# Shaping a minibinder against a Haladaptatus DUF7344 protein

A phenylalanine, set on a helix among leucines and aspartates, is the most distinctive residue of the site examined here. The target is a DUF7344 domain-containing protein from Haladaptatus, possibly just one domain of it, and the binder is a 65-residue minibinder with two main helices.

Target sequence: MTNSPNVSDDTTAQLDQIFDILAHNHRRHALSYLIARDDGVASITELLECVGESAPDGVTGDTDSESTKNLQLSLTHIHLPKMDAAGIIDYDTRSETAHYHETRRLEQYLALAEKIGVQG

Starting binder: NEPQPGETEEERIARLRFNLRMARLMLEILRAKLKRTKDPEKRRTIRTWIAEYERYARFLERELA

Folding the sequences together gives this model.
Amino acid sequence: MTNSPNVSDDTTAQLDQIFDILAHNHRRHALSYLIARDDGVASITELLECVGESAPDGVTGDTDSESTKNLQLSLTHIHLPKMDAAGIIDYDTRSETAHYHETRRLEQYLALAEKIGVQG
Amino acid sequence: NEPQPGETEEERIARLRFNLRMARLMLEILRAKLKRTKDPEKRRTIRTWIAEYERYARFLERELA
Repeated sequence: MTNSPNVSDDTTAQLDQIFDILAHNHRRHALSYLIARDDGVASITELLECVGESAPDGVTGDTDSESTKNLQLSLTHIHLPKMDAAGIIDYDTRSETAHYHETRRLEQYLALAEKIGVQG
Repeated sequence: NEPQPGETEEERIARLRFNLRMARLMLEILRAKLKRTKDPEKRRTIRTWIAEYERYARFLERELA
């Protein structure tokens, strides 16, 4: 009786995991950069520059070194490891590179999340 | 739906709200697609997806209540 032929707990867990990754603007920007790369590969330095350039305001010339360090720490210790654990990227801490892996409907979800991120 | 290490309650609520908005947007898209789809097999597939996102959204709504 309780067999749901069309919905499963595995699907819910997959949605939780993917949507959680896409909920943070830095993770979305890093993914967008990786997707745009011909080989899907970027160094930590490249990702940090990409994400750091998406400052919230039009005045961007002055980078706070404390703010940049916090971004680097969160990117390398929180964001990239989360994306790796979800199977969306391979994050290699020794070579300091990330490699994007095509996943189910990720690019469609990313486009929707970008709209939500702006509004929320 | 898994707890995140070191996640605060505020961060968890924000995450669940984002996930709920994502699910609701997918439902809008799929419901509109179902209205325009005539092929019975395609309609069945779309209804399956709708049920999946509906179940997920209801779970999130209960968690946020």

Every structure, gain, loss and tie described here is a computed estimate, not a measurement. Each round makes substitutions in the baseline, the best binder so far, and is compared with it. Residues belong to the binder unless identified as the target's.

## Round 1: Q4→W/E52→F

Q: The starting design has no reliable pose, so loop residue Q4 and E52 in helix 2 have no known partners. What happens when both become aromatic?

A: The variant ranks lower. Its placement is also uncertain, so contacts cannot explain the drop.

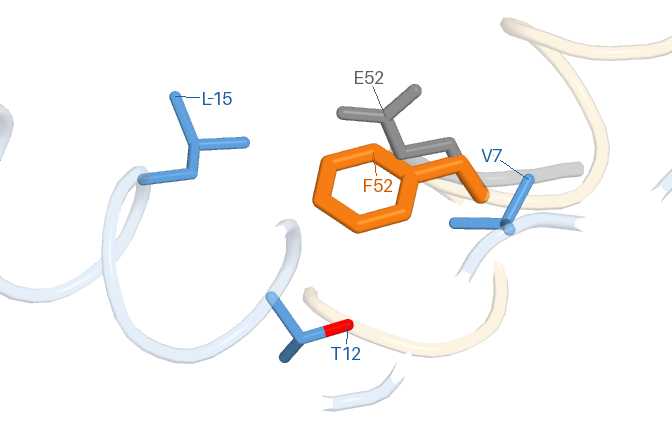
E52→F near target V7, T12 and L15, with the old binder laid onto the new pose (old side chain gray, new orange, target blue). These views use one predicted model apiece and draw its polar contacts as dashes; the text goes by what most predictions agree on, which may be fewer bonds.

## Round 2: T48→L/A51→N

Q: T48 and A51, in helix 2, likewise have no assignable contacts. How do leucine and asparagine fare?

A: The score is essentially unchanged, and the starting design remains the baseline. Neither new side chain touches the target consistently.

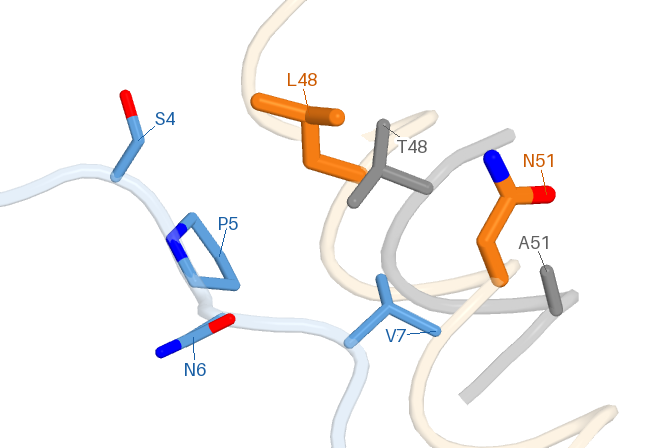
T48→L/A51→N with target S4, P5, N6 and V7.

## Round 3: L25→G

Q: L25 lies in helix 1, its partners unknown. What comes of removing its side chain?

A: The design ranks far higher and becomes the baseline. It now has a defined pose, with G25 grazing target L112. Glycine usually destabilizes helices, but here it probably clears room for helix 1 to settle against the target.

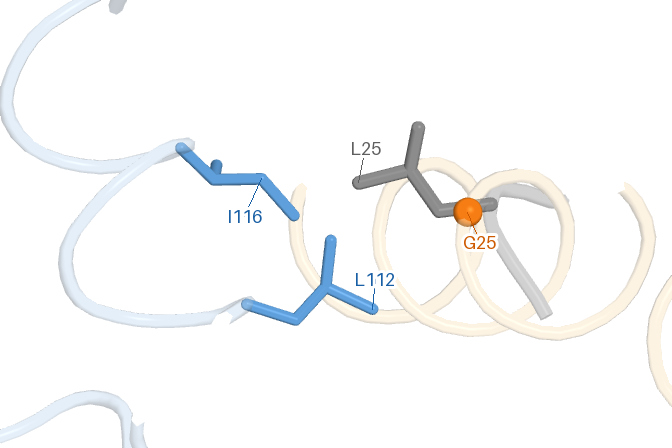
L25→G with target L112 and I116.

## Round 4: A23→V

Q: A23, in helix 1, just brushes target F19. What does valine do there?

A: This variant is expected to be a much weaker binder, although V23 packs against target F19. Its branched side chain may crowd the interface or strain the helix.

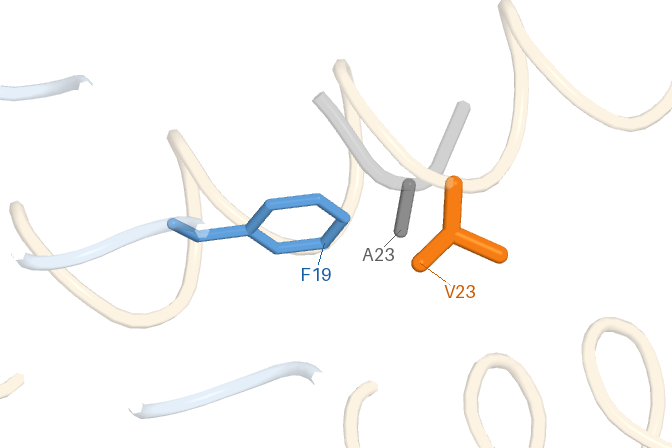
A23→V beside target F19.

## Round 5: A23→Y

Q: And if that alanine, lightly touching target F19, becomes tyrosine?

A: It scores far below the baseline and cannot be placed reliably. Together with valine, this suggests that position 23 has room only for something small.

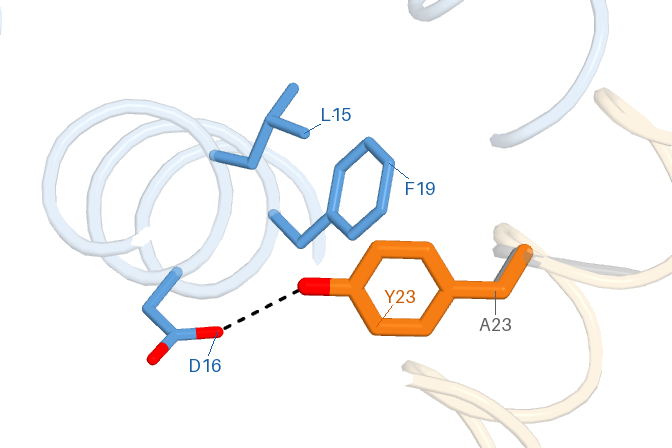
A23→Y with target L15, D16 and F19.

## Round 6: R21→L/M22→G

Q: In helix 1, R21 rests on target I116, while M22 nestles among target F19, Y109, L112, A113 and I116. What follows with leucine and glycine?

A: The pair is greatly inferior by the score, and the pose becomes uncertain. Glycine would leave methionine's hydrophobic pocket empty, though the two effects cannot be separated.

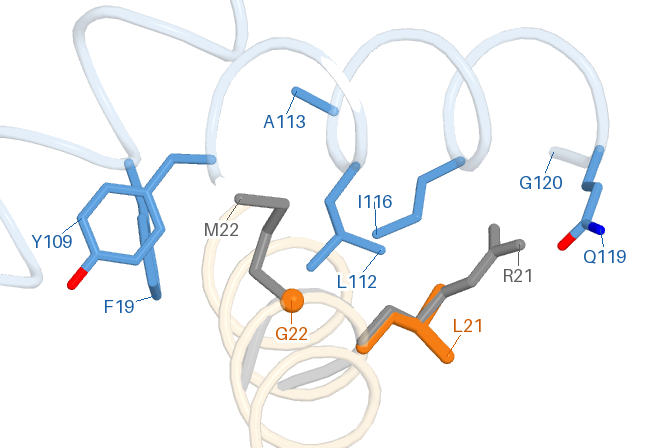
R21→L/M22→G laid onto the baseline pose, with target residues including F19, Y109, L112 and I116.

## Round 7: Y53→W

Q: Y53, in helix 2, packs against target L15 and Y109 and hydrogen-bonds to target R105 and Y109. How does tryptophan compare?

A: It is expected to reduce affinity sharply. W53 keeps the packing partners but loses the hydrogen bonds. The pose shifts, pulling F18 off target L22 and I116, and R21 off target I116. The larger ring, which lacks a hydroxyl, seems to unseat helix 1.

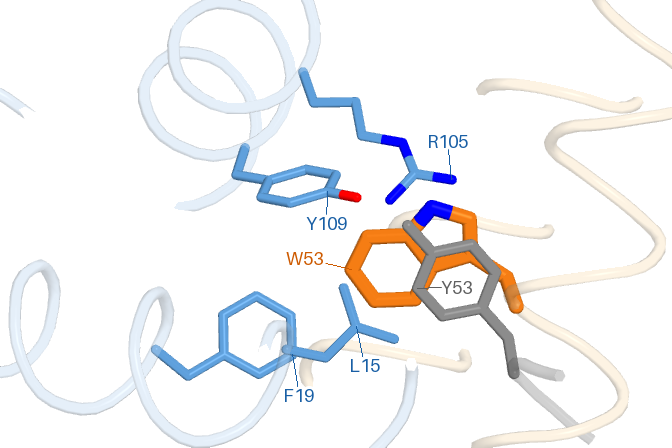
Y53→W with target L15, F19, R105 and Y109.

## Round 8: Q4→Y/M22→F

Q: Q4 skims target D20, and M22 fills the pocket between target F19 and L112. What if both carry rings?

A: The design ranks far lower, with no dependable pose. A rigid ring may fit the pocket poorly, but this round alone cannot assign blame.

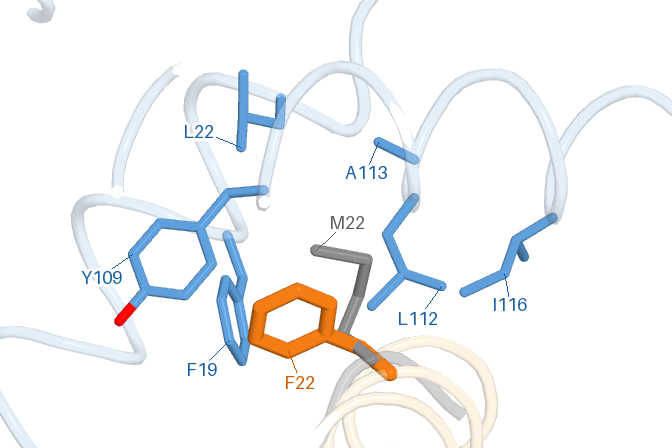
M22→F laid onto the baseline pose, amid target F19, L22, Y109, L112, A113 and I116.

## Round 9: M22→I

Q: Isoleucine is close to methionine in size. How does it do in M22's pocket, lined by target F19, Y109 and L112?

A: A much weaker binder is expected, and its placement is unresolved. Hydrophobicity alone seems insufficient: isoleucine branches near the backbone and lacks methionine's flexible reach.

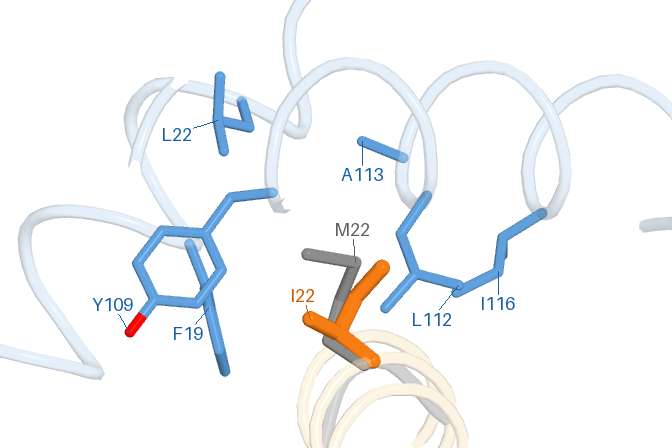
M22→I laid onto the baseline pose, amid target F19, L22, Y109, L112, A113 and I116.

## Round 10: N1→Q/M22→F

Q: N1, at the binder's tip, makes hydrogen bonds to target D16, including through backbone, and M22 occupies its hydrophobic pocket. How do glutamine and phenylalanine fare together?

A: They score far below the baseline and yield no trustworthy pose. The phenylalanine shared with round 8 is the likelier cause.

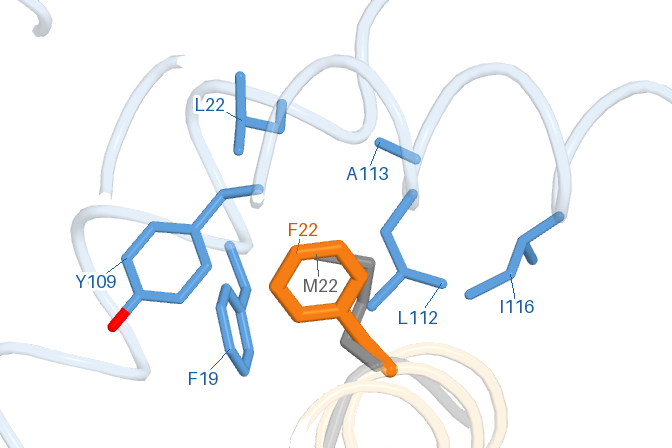
M22→F laid onto the baseline pose, with target residues including F19, Y109 and L112.

## Round 11: M26→S

Q: M26, a helical turn beyond M22, lies against target Y109 and L112. What is the effect of serine?

A: Expected affinity falls steeply. The pose moves, and S26 only grazes target F19, Y109 and L112. A short polar side chain probably cannot cover this hydrophobic surface.

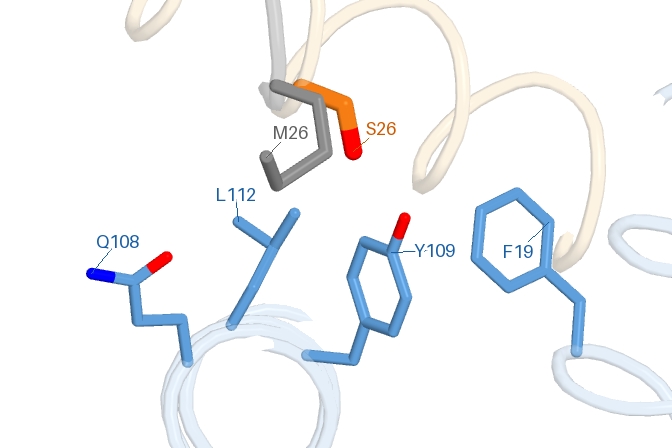
M26→S with target F19, Q108, Y109 and L112.

## Round 12: N19→Y/M22→R

Q: Binder N19, in helix 1, leans on target F19, which also borders M22's pocket. What about tyrosine and arginine at these positions?

A: The variant is far inferior by the score and has no reliable pose. Burying arginine's charge would be costly, although tyrosine may contribute too.

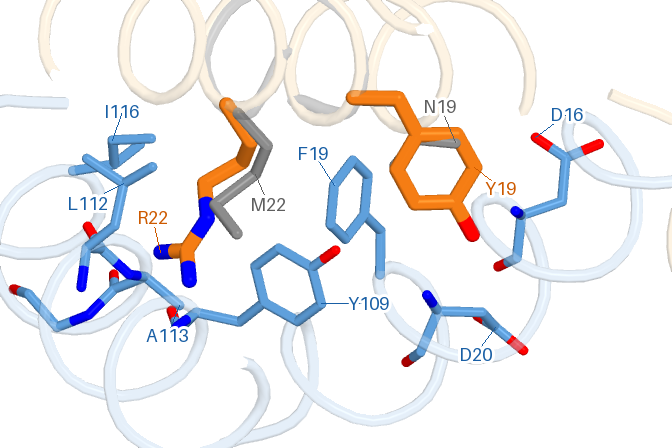
N19→Y/M22→R laid onto the baseline pose, with target residues including D16, F19, D20, Y109 and L112.

## Round 13: M22→F

Q: What does phenylalanine do on its own, replacing M22 among target F19, Y109, L112, A113 and I116?

A: It ranks far lower, again without a settled pose. This substitution is therefore enough to account for rounds 8 and 10. The pocket appears to prefer a slender, flexible chain.

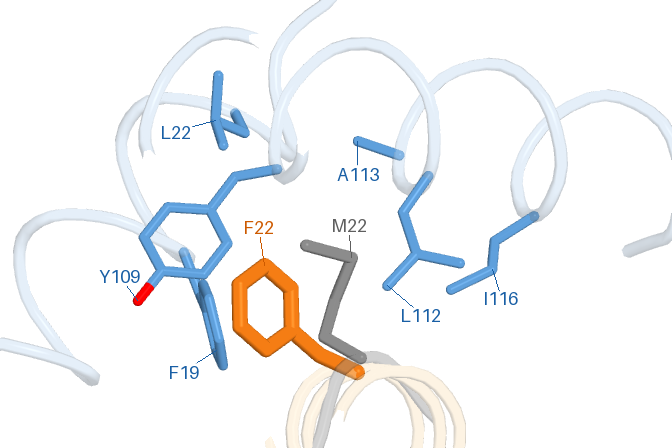
M22→F alone, laid onto the baseline pose amid target F19, L22, Y109, L112, A113 and I116.

## Round 14: N19→K

Q: Binder N19 packs against target F19, near the target's D16 and D20. What does lysine bring?

A: It is expected to enhance affinity and joins L25→G in the baseline. K19 packs against target F19 and D20 and forms salt bridges with target D16 and D20, while R15 gains one with target D20. Lysine likely suits this spot because its hydrocarbon stem covers the ring while its charged tip reaches the acids.

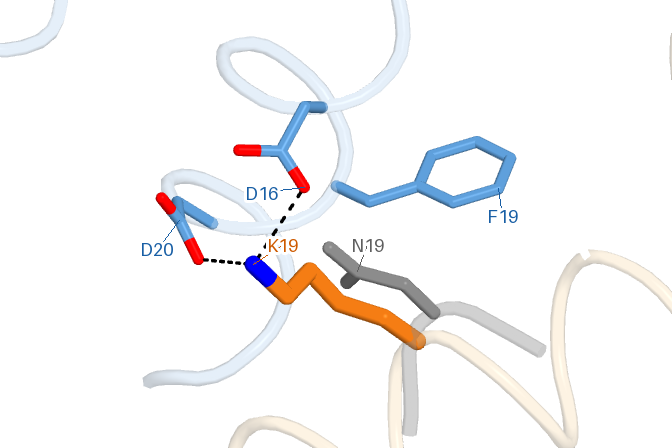
N19→K with target D16, F19 and D20.

## Round 15: F59→W

Q: F59, in helix 2, has no persistent contact with the target. Does a larger ring matter?

A: The variant ranks about level, so F59 stays. W59 does rest against target D16, but a ring beside an acid apparently adds little.

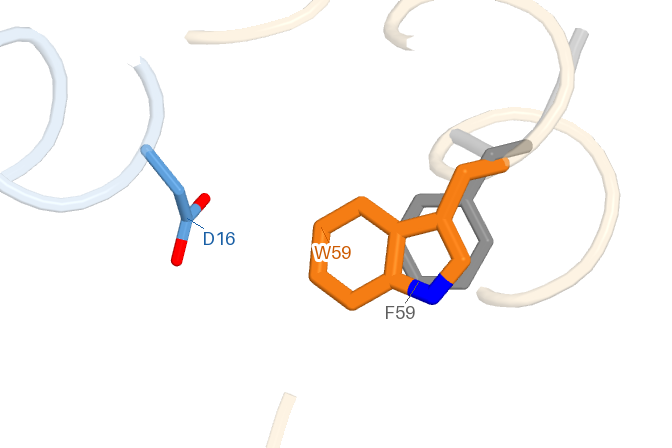
F59→W beside target D16.

## Round 16: Y56→H

Q: Y56, in helix 2, lies across target T12, L15, D16 and F19 and hydrogen-bonds to that aspartate. How does histidine compare?

A: It scores far below the baseline. H56 still packs against target D16 and F19, but the hydrogen bond and the packing with target T12 and L15 are gone. The smaller ring probably cannot span the same stretch of helix.

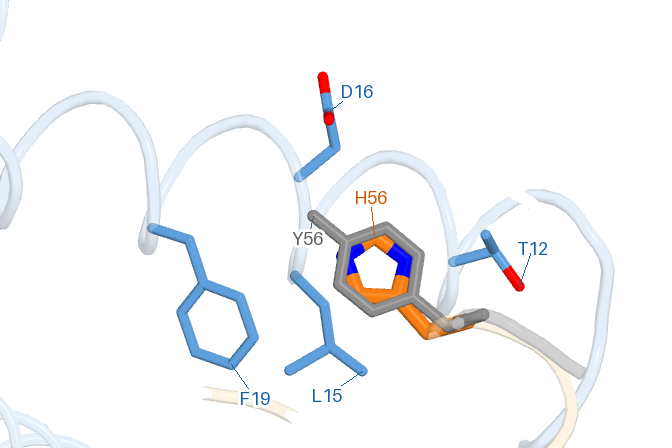
Y56→H with target T12, L15, D16 and F19.

## Round 17: G25→S/M26→Q

Q: G25 grazes target L112, and M26 now packs against target Q108, Y109 and L112. What happens with serine and glutamine?

A: The design is expected to be a weaker binder. S25 presses on target L112, while Q26 keeps only target Y109. Crowding at position 25, lost hydrophobic cover at 26, or both could be responsible.

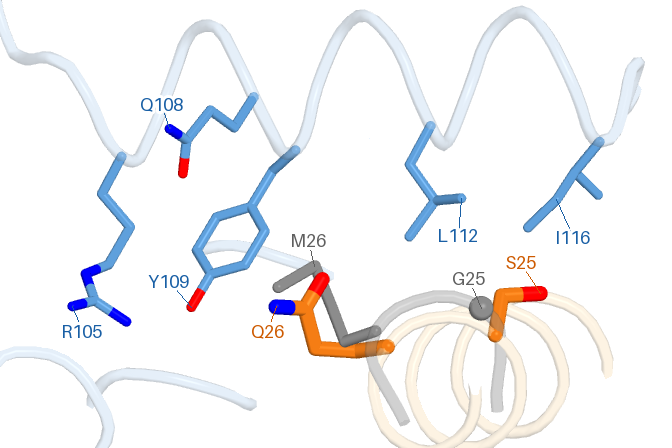
G25→S/M26→Q with target R105, Q108, Y109, L112 and I116.

## Round 18: W49→E/L60→M

Q: Neither W49 nor L60, both in helix 2, touches the target steadily. How do glutamate and methionine fare?

A: The pair is superior by the score, and both enter the baseline. E49 forms salt bridges with R104 and R105 in a target loop, while M60 only brushes target D16. The charge pairing is the more plausible cause, but neither substitution is tested alone.

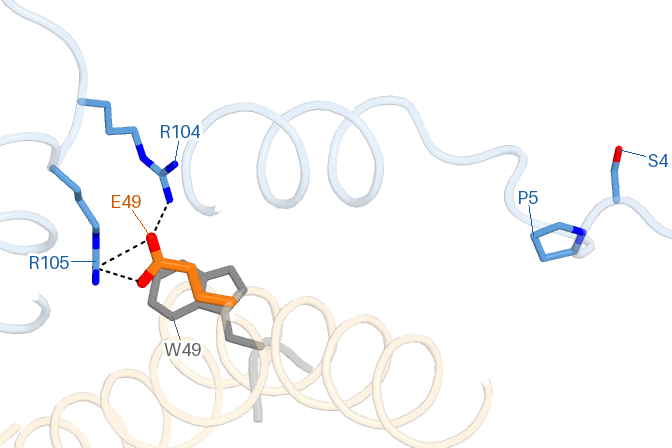
W49→E with target S4, P5, R104 and R105.

## Round 19: E2→N/Y56→H

Q: Loop residue E2 has no lasting contact, while Y56 spans target T12, L15, D16 and F19 and hydrogen-bonds to the aspartate. What do asparagine and histidine do in this baseline?

A: The variant ranks lower and is not kept. N2 finds no steady partner. H56 packs against target L15, D16 and F19 but loses target T12 and the hydrogen bond, and E52 slips off target T11. As in round 16, histidine is the likely cause.

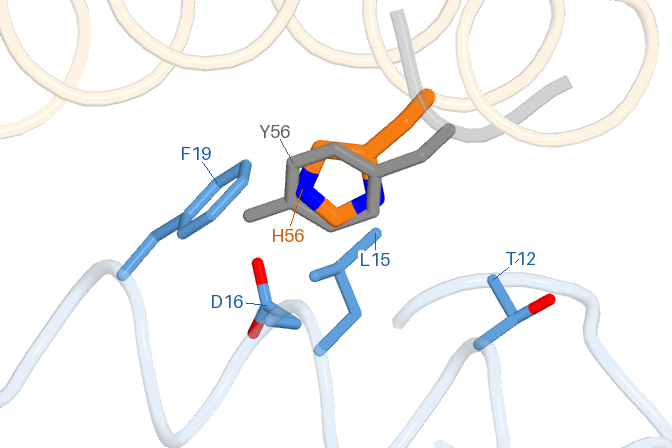
Y56→H with target T12, L15, D16 and F19.

## The final design

The best design is that of round 18, carrying N19→K/L25→G/W49→E/L60→M. It ranks far higher than the start, and its interface is predicted with confidence.

Final binder: NEPQPGETEEERIARLRFKLRMARGMLEILRAKLKRTKDPEKRRTIRTEIAEYERYARFMERELA

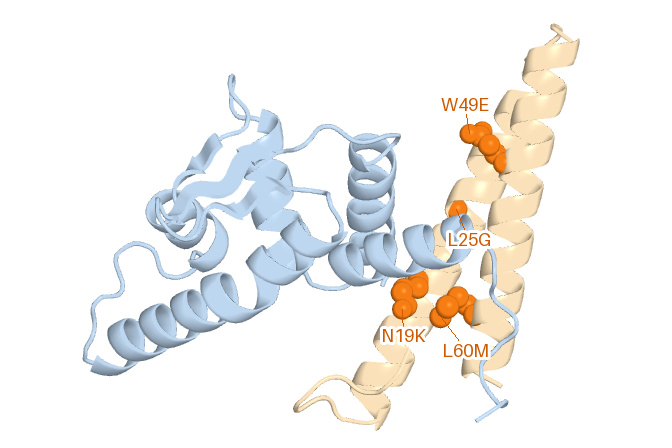
The final complex, with the target pale blue, the binder pale orange and side chains that differ from the start as orange spheres.

## What this target wants

The predictions favor a closely fitted hydrophobic center. Methionine suits position 22, in the pocket formed by target F19, Y109, L112, A113 and I116, and position 26, over target Y109 and L112. F18 and R21 extend the packing to target I116. Nearby, small residues are preferred: alanine at 23 and glycine at 25.

On helix 2, the predictions favor tyrosines that both pack and hydrogen-bond, Y53 with target Y109 and Y56 with target D16. Around the edges, they favor complementary charges: K19 and R15 facing the target's D16/D20 patch, and probably E49 facing target R104 and R105. R55 also pairs with target D9, while K33 sits near the like charge of target R105, though neither position is varied.

The changes to avoid, by these predictions, are bulk at 23 or 25, branched or aromatic side chains at 22, polar ones at 26, and other rings in place of the two tyrosines. An added contact is no guarantee of a gain, as V23 and W59 show, and the one large predicted improvement comes from removing a side chain.